An aspartate stands out from a helix of the target, a bacterial VOC domain-containing protein, with an arginine one turn away and a mostly nonpolar patch beside it. This is the site facing our 92-residue helical minibinder. All structures and binding outcomes here are computed predictions, and none has been measured in an experiment.

Target sequence: MKNHLSLYVSNLVASADFYTRFLGVEPVKIKADYAKFELLDSGLVLSLVQNPERVNAGFGHVGFVVESADAVQAWQTQAEQRGVQIALIEQQTRCCYALQDKFWVHDPDGVQWEVYAFHEDSEWNDPEFSSQVVKEQAHAVCCSQ

Starting binder sequence: HPRIRRLARRLRRLRRILRRLLDEGAPPRLQARYADAAAVTAYKNFTAIRRAGPEAASPSEHRANRRGLRRLARYLRLAAERRRASGEDPNQ

Backbone model:
């Protein structure tokens, strides 16, 4: 089984360059208004469709679930070496009632990508997330998508 | 960098040809062929500049490259719209 994600992008070439650097593979197809990536290890098929008027990064986020904190770190290091800017790093945090390690990147249109390892379920969240119910300032980095 | 300059020259030529084909109302399949070639060339040029690092191009050259990519995207969109209006298969 493979998974398919299709994104509208504002600039096909710029987005194809970003995903080449983030994913570490080149697209298997590039057309004037379309690019396709195939990730053999994860089974993801990613399509980029140039349509500036339909770009929507506000749908939440997408990501990869990986097997360990070491795998998260390996992804992050390789992406940084290929020139990807890491947006946020969260290590050993209890969020969404789970202990996790992750990092975030944003694509050229603001689509949020997470790469995370799930370690265990948790009966609580770390205090800064629990006490933030009234504040709601940075809840996008915890339980929200 | 000689490779970056060669890619940039090819991209400018392809863009001029594509503009001419659009203006003349050339067959949509021909427009698509040049648009696809321009997209591949632009991807290679953009990637080569980023891989080479800041010393490969000046800040003004980086800004010019970004402007060129935005303009190219507009031409590629116009070519795709013409392809669809003609009833041609967009996938080739």

The aspartate is the target's Asp17, and the arginine is Arg21. On the binder's second helix, Phe46 and Arg50 meet Asp17, Tyr43 lies across the nonpolar patch, and Asp36 touches the target's Lys31 and hydrogen-bonds to the backbone of its Ala32. The third helix adds Leu69 and Leu76. Each variant is made from, and compared with, the parent sequence, meaning the best design so far.

For the variant with asparagine in place of the binder's Leu76, predicted affinity falls sharply. The leucine rests against the target's Ala32, and the variant has no reliable placement on the target. Losing that nonpolar contact may be more than the starting interface can absorb.

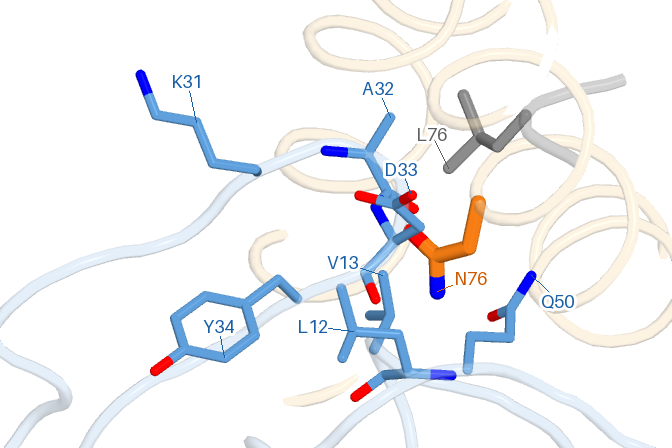
Asparagine in place of Leu76, overlaid on the parent's pose near the target's Lys31, Ala32 and Asp33, with the old side chain gray, the new one orange and target residues blue. Only one of the repeated predictions is pictured each time, with dashes for its possible hydrogen bonds; some don't hold up in repeat predictions, and the text doesn't count them.

With tyrosine in place of the binder's Ala39, the modelled association deteriorates greatly, and no dependable complex emerges. The alanine just grazes the target's Val13, Ile30, Lys31 and Ala32. A methyl group with so many neighbours probably occupies a space too tight for a ring.

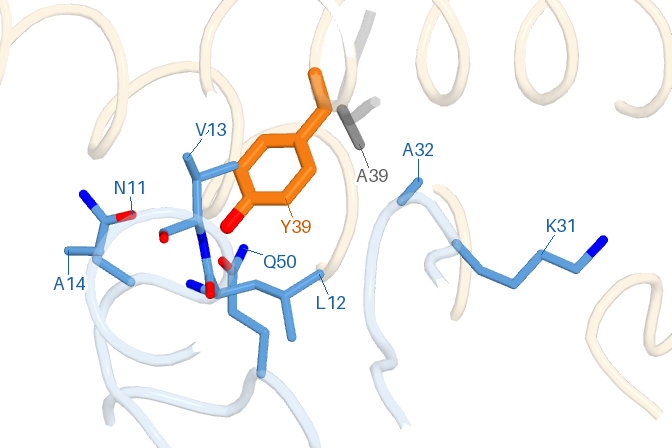
Tyrosine in place of Ala39, overlaid on the parent's pose by the target's Val13, Lys31 and Ala32.

Aspartate in place of Tyr43 leaves the binder much weaker in prediction, with its position uncertain. The tyrosine covers the target's Ala16, Asp17, Pro27 and Ile30 and hydrogen-bonds to Thr20. Aspartate likely gives up that cover while bringing a negative charge close to Asp17.

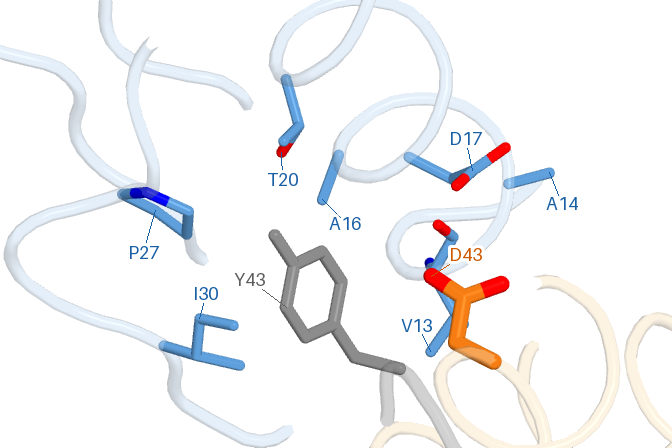
Aspartate in place of Tyr43, overlaid on the parent's pose by the target's Ala16, Asp17, Thr20 and Ile30.

For leucine in place of the binder's Ala37, computed affinity drops steeply, and the binder finds no settled position. The alanine has no lasting contact with the target, so the contacts do not explain this. The larger side chain might disturb the packing of the binder's own helices.

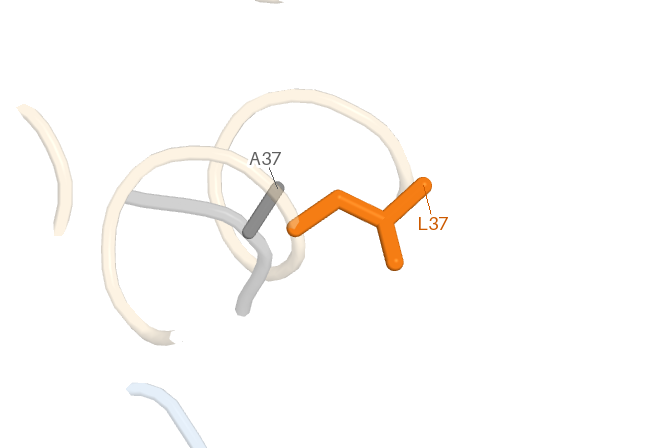
Leucine in place of Ala37, with no target residue near enough to draw.

With phenylalanine in place of the binder's Tyr43, the predicted association seems to hold, and the parent sequence stays. The ring still lies against the target's Ala16, Pro27 and Ile30, and touches Thr20 without the hydrogen bond. Elsewhere, the binder's Arg77 reaches the target's Pro52. Set beside the aspartate variant, this suggests that the ring matters more than its hydroxyl.

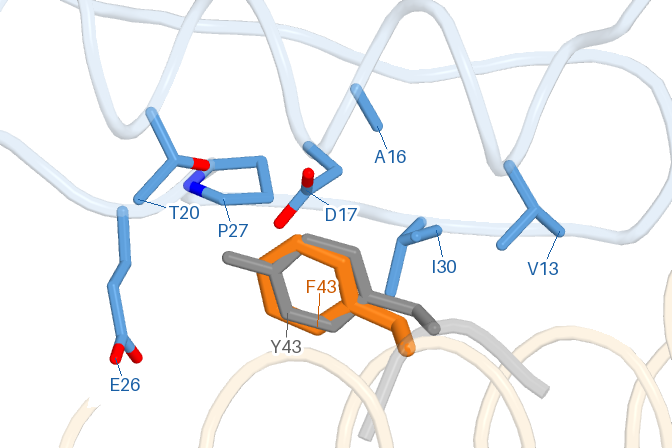
Phenylalanine in place of Tyr43, with the target's Ala16, Thr20, Pro27 and Ile30.

Histidine in place of Asp36, valine in place of Ala39 and glutamine in place of Tyr43 together leave the binder far weaker in the model, without a credible pose. They remove the aspartate that bonds to the target's Ala32 backbone, enlarge a closely surrounded residue and take away the ring. Any of these could be responsible.

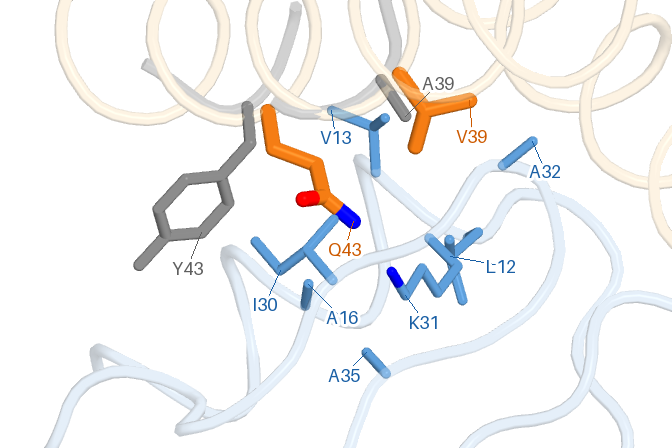
Glutamine in place of Tyr43 and valine in place of Ala39, overlaid on the parent's pose by the target's Val13, Ile30 and Ala32.

For serine in place of the binder's Arg50, predicted affinity falls a long way, and the docking becomes unreliable. The arginine forms a salt bridge with the target's Asp17 and leans on Arg21, despite their like charges. Serine is probably too short to reach either.

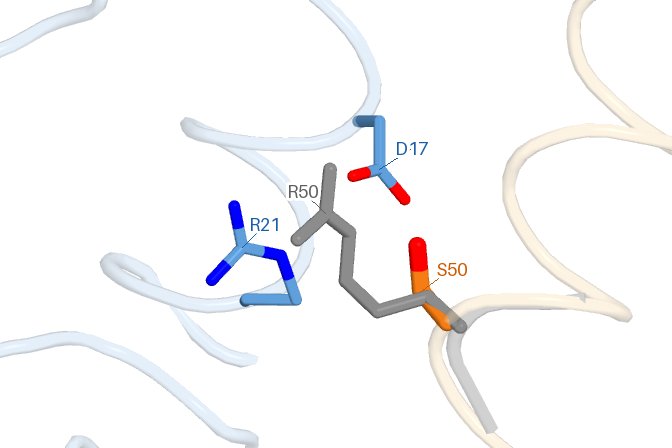
Serine in place of Arg50, overlaid on the parent's pose by the target's Asp17 and Arg21.

With arginine in place of the binder's Ala73, the computed association deteriorates severely, leaving no trustworthy pose. The alanine only brushes the target's Gln50. A long, charged side chain may be hard to accommodate as the third helix sits in this parent.

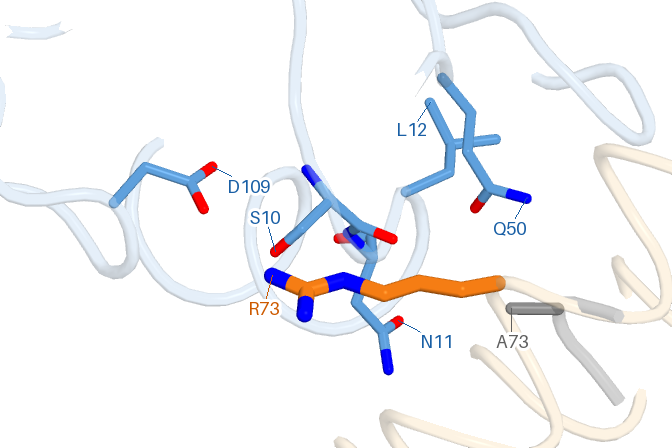
Arginine in place of Ala73, overlaid on the parent's pose by the target's Asn11 and Gln50.

Arginine in place of Leu69 leaves the binder much weaker by prediction, again with no clear placement. The leucine lies against the target's Val13, and a long cationic side chain is plausibly a poor partner for that small nonpolar surface.

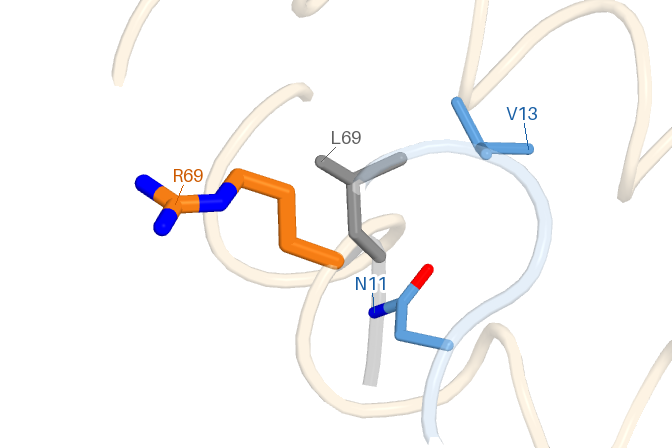
Arginine in place of Leu69, overlaid on the parent's pose by the target's Asn11 and Val13.

For the variant with alanine in place of Phe46, glutamine in place of Arg50 and glutamine in place of Leu76, modelled affinity falls heavily, and no convincing complex forms. Two binder residues that meet the target's Asp17 and one that meets its Ala32 change at once, so their effects cannot be separated.

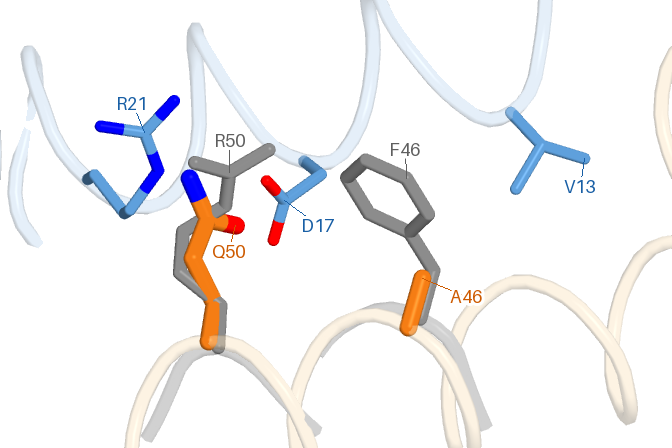
Glutamine in place of Arg50 and alanine in place of Phe46, overlaid on the parent's pose by the target's Val13, Asp17 and Arg21.

With leucine in place of the binder's Arg50, the predicted association worsens greatly, and the pose is uncertain. Leucine is bulkier than serine but can form neither a salt bridge nor a side-chain hydrogen bond with the target's Asp17. Together, the two variants suggest that this position needs both reach and polarity.

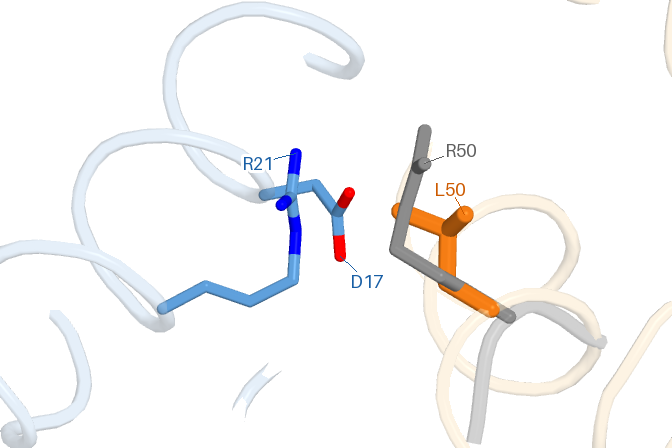
Leucine in place of Arg50, overlaid on the parent's pose by the target's Asp17 and Arg21.

Arginine in place of Phe46 leaves the binder stronger in prediction, and this variant becomes the parent sequence. Phenylalanine simply presses against the target's Asp17, whereas arginine keeps that contact and adds a salt bridge. Giving the carboxylate a charged partner apparently outweighs the loss of contact between the binder's Leu76 and the target's Ala32.

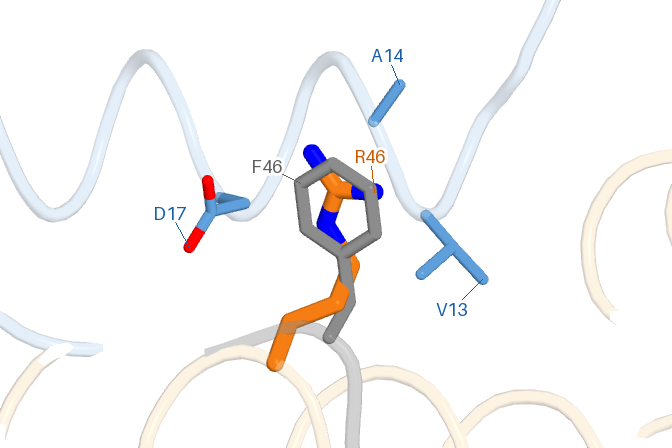
Arginine in place of Phe46, with the target's Val13, Ala14 and Asp17.

For histidine in place of the binder's Arg50, computed affinity rises, and the mutation is carried forward. Histidine trades the salt bridge for hydrogen bonds to the target's Asp17 and Arg21, and still rests on Arg21. Being mostly uncharged, it probably relieves the repulsion from Arg21 while the binder's Arg46 supplies the charge for Asp17. Arg46 also gains a contact with the target's Ala14.

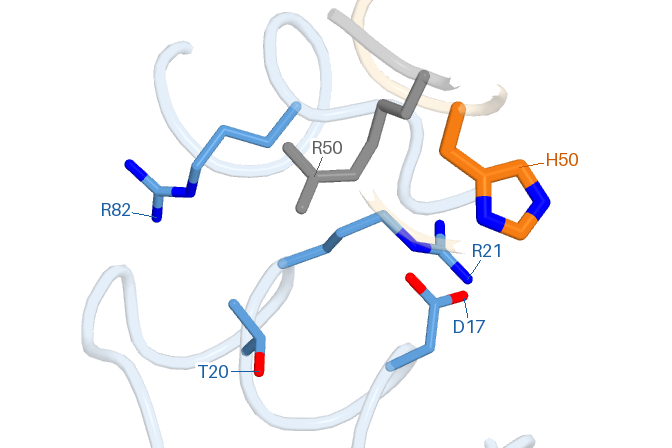
Histidine in place of Arg50, with the target's Asp17, Thr20 and Arg21.

With tyrosine in place of the binder's Ala39, now on the updated parent, the modelled association deteriorates sharply and no stable placement is found. Here the alanine sits directly against the target's Ala32. The same result on two parents supports the inference that this space is too small for a ring.

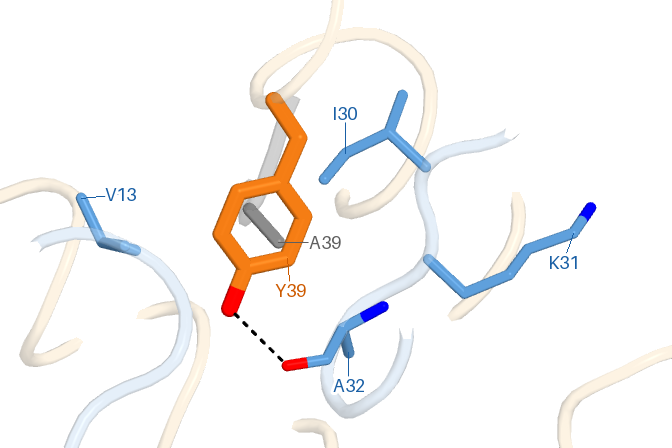
Tyrosine in place of Ala39, with the target's Val13, Ile30, Lys31 and Ala32.

Aspartate in place of Leu69 leaves the binder stronger in the model and joins the parent sequence. The contacts do not explain why. The leucine has by now lost its steady contact with the target, and the aspartate makes none. Moreover, the binder's Arg46 loses its salt bridge with Asp17, and its Asp89 approaches the target's like-charged Asp33.

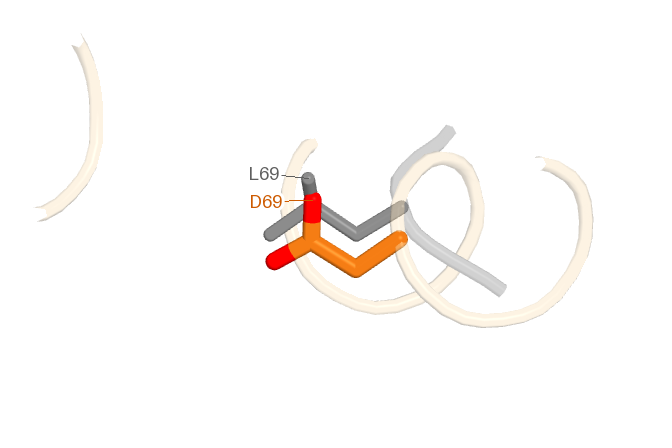
Aspartate in place of Leu69, with no target residue close enough to draw.

For arginine in place of the binder's Ala73 on this parent, predicted affinity stays level, and the mutation is not kept. The alanine skims the target's Asn11, whereas the arginine lies against it, and the binder's Thr47 comes to touch Asp17. This mutation was very costly in the starting design, so its effect seems to depend on the surrounding interface.

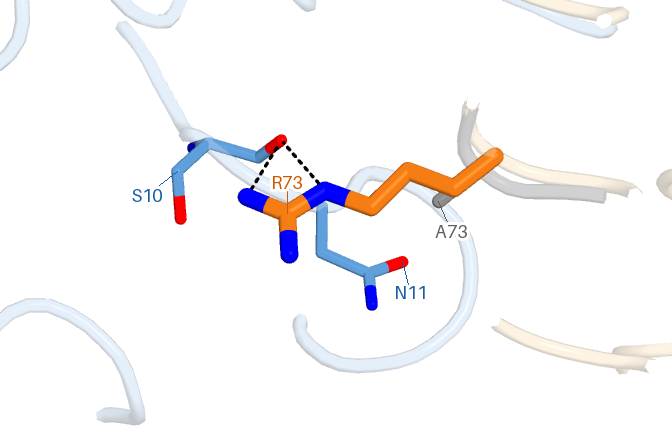
Arginine in place of Ala73, with the target's Ser10 and Asn11.

With threonine in place of Ala39, asparagine in place of Leu76 and glutamate in place of Leu78, the computed association improves, and all three enter the parent sequence. Threonine keeps the contact with the target's Ala32 and adds Lys31. Asparagine hydrogen-bonds to the Ala32 backbone, where the leucine had been making only glancing contact. Position 78 stays clear of the target.

Elsewhere, the binder's Thr47 meets Asp17, and its Asp69 touches Val13 and makes a backbone hydrogen bond with Asn11. The contact of Arg46 with Ala14 goes, as does the Asp89 approach to Asp33. No single mutation can take the credit, particularly as Asn76 alone fared so poorly in the starting design.

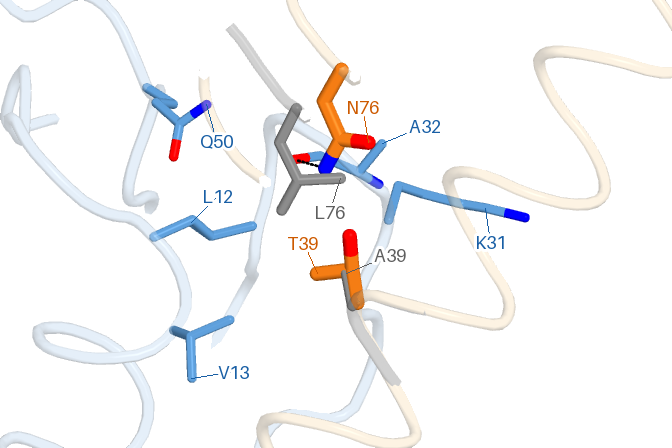
Threonine in place of Ala39 and asparagine in place of Leu76, with the target's Val13, Lys31 and Ala32.

Glutamine in place of the binder's own Ala32, phenylalanine in place of Lys44 and alanine in place of Ser86 leave it weaker in prediction, so the parent stays. None of the original residues has a lasting target contact, and of the new ones only the glutamine grazes the target's Ala32. The binder's Ala73 even gains a backbone hydrogen bond with Gln50, so the contacts do not account for the decline.

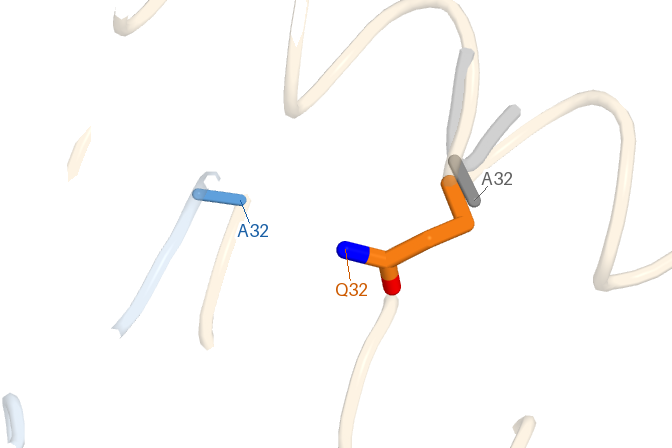
Glutamine in place of the binder's Ala32, with the target's Ala32.

For alanine in place of the binder's Ser86 alone, modelled affinity stays level, and the parent is unchanged. Neither side chain holds any contact with the target. The preceding decline therefore more likely comes from position 32, position 44 or the combination.

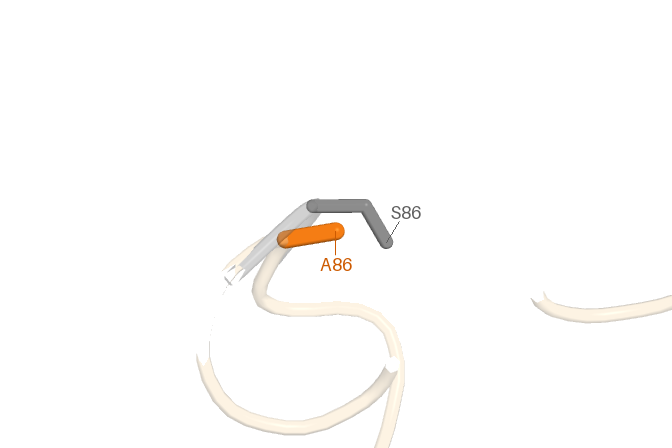
Alanine in place of Ser86, with no target residue within drawing range.

The best design overall carries Thr39, Arg46, His50, Asp69, Asn76 and Glu78. Its predicted binding is far better than that of the start, and its interface is modelled with confidence.

Final binder sequence: HPRIRRLARRLRRLRRILRRLLDEGAPPRLQARYADAATVTAYKNRTAIHRAGPEAASPSEHRANRRGDRRLARYNREAAERRRASGEDPNQ

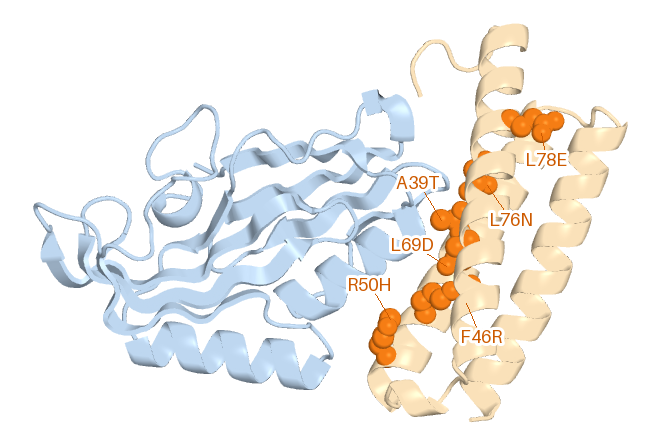
The whole final complex, with the target pale blue, the binder pale orange and side chains that differ from the start as orange spheres.

The predictions favor an aromatic ring at binder position 43, covering the target's Ala16, Thr20, Pro27 and Ile30, with the hydroxyl apparently optional. Around the target's Asp17 they favor polar side chains with reach: arginine at 46, although its salt bridge does not persist, and histidine at 50, which hydrogen-bonds to Asp17 and rests on Arg21. At the target's Lys31 and Ala32, the favored design has a small residue at 39, with Asp36 and Asn76 bonding to the Ala32 backbone. The binder's Ala42 and Asp69 against Val13, Thr47 against Asp17, and a salt bridge from Arg51 to Glu26 complete the interface.

The predictions argue against a ring at 39, aspartate at 43, and serine or leucine at 50, and, in the starting design, against leucine at 37 or arginine at 69. Positions 73 and 76 depend on context: arginine at the first is tolerated, and asparagine at the second is part of a favored design, only after other positions have changed.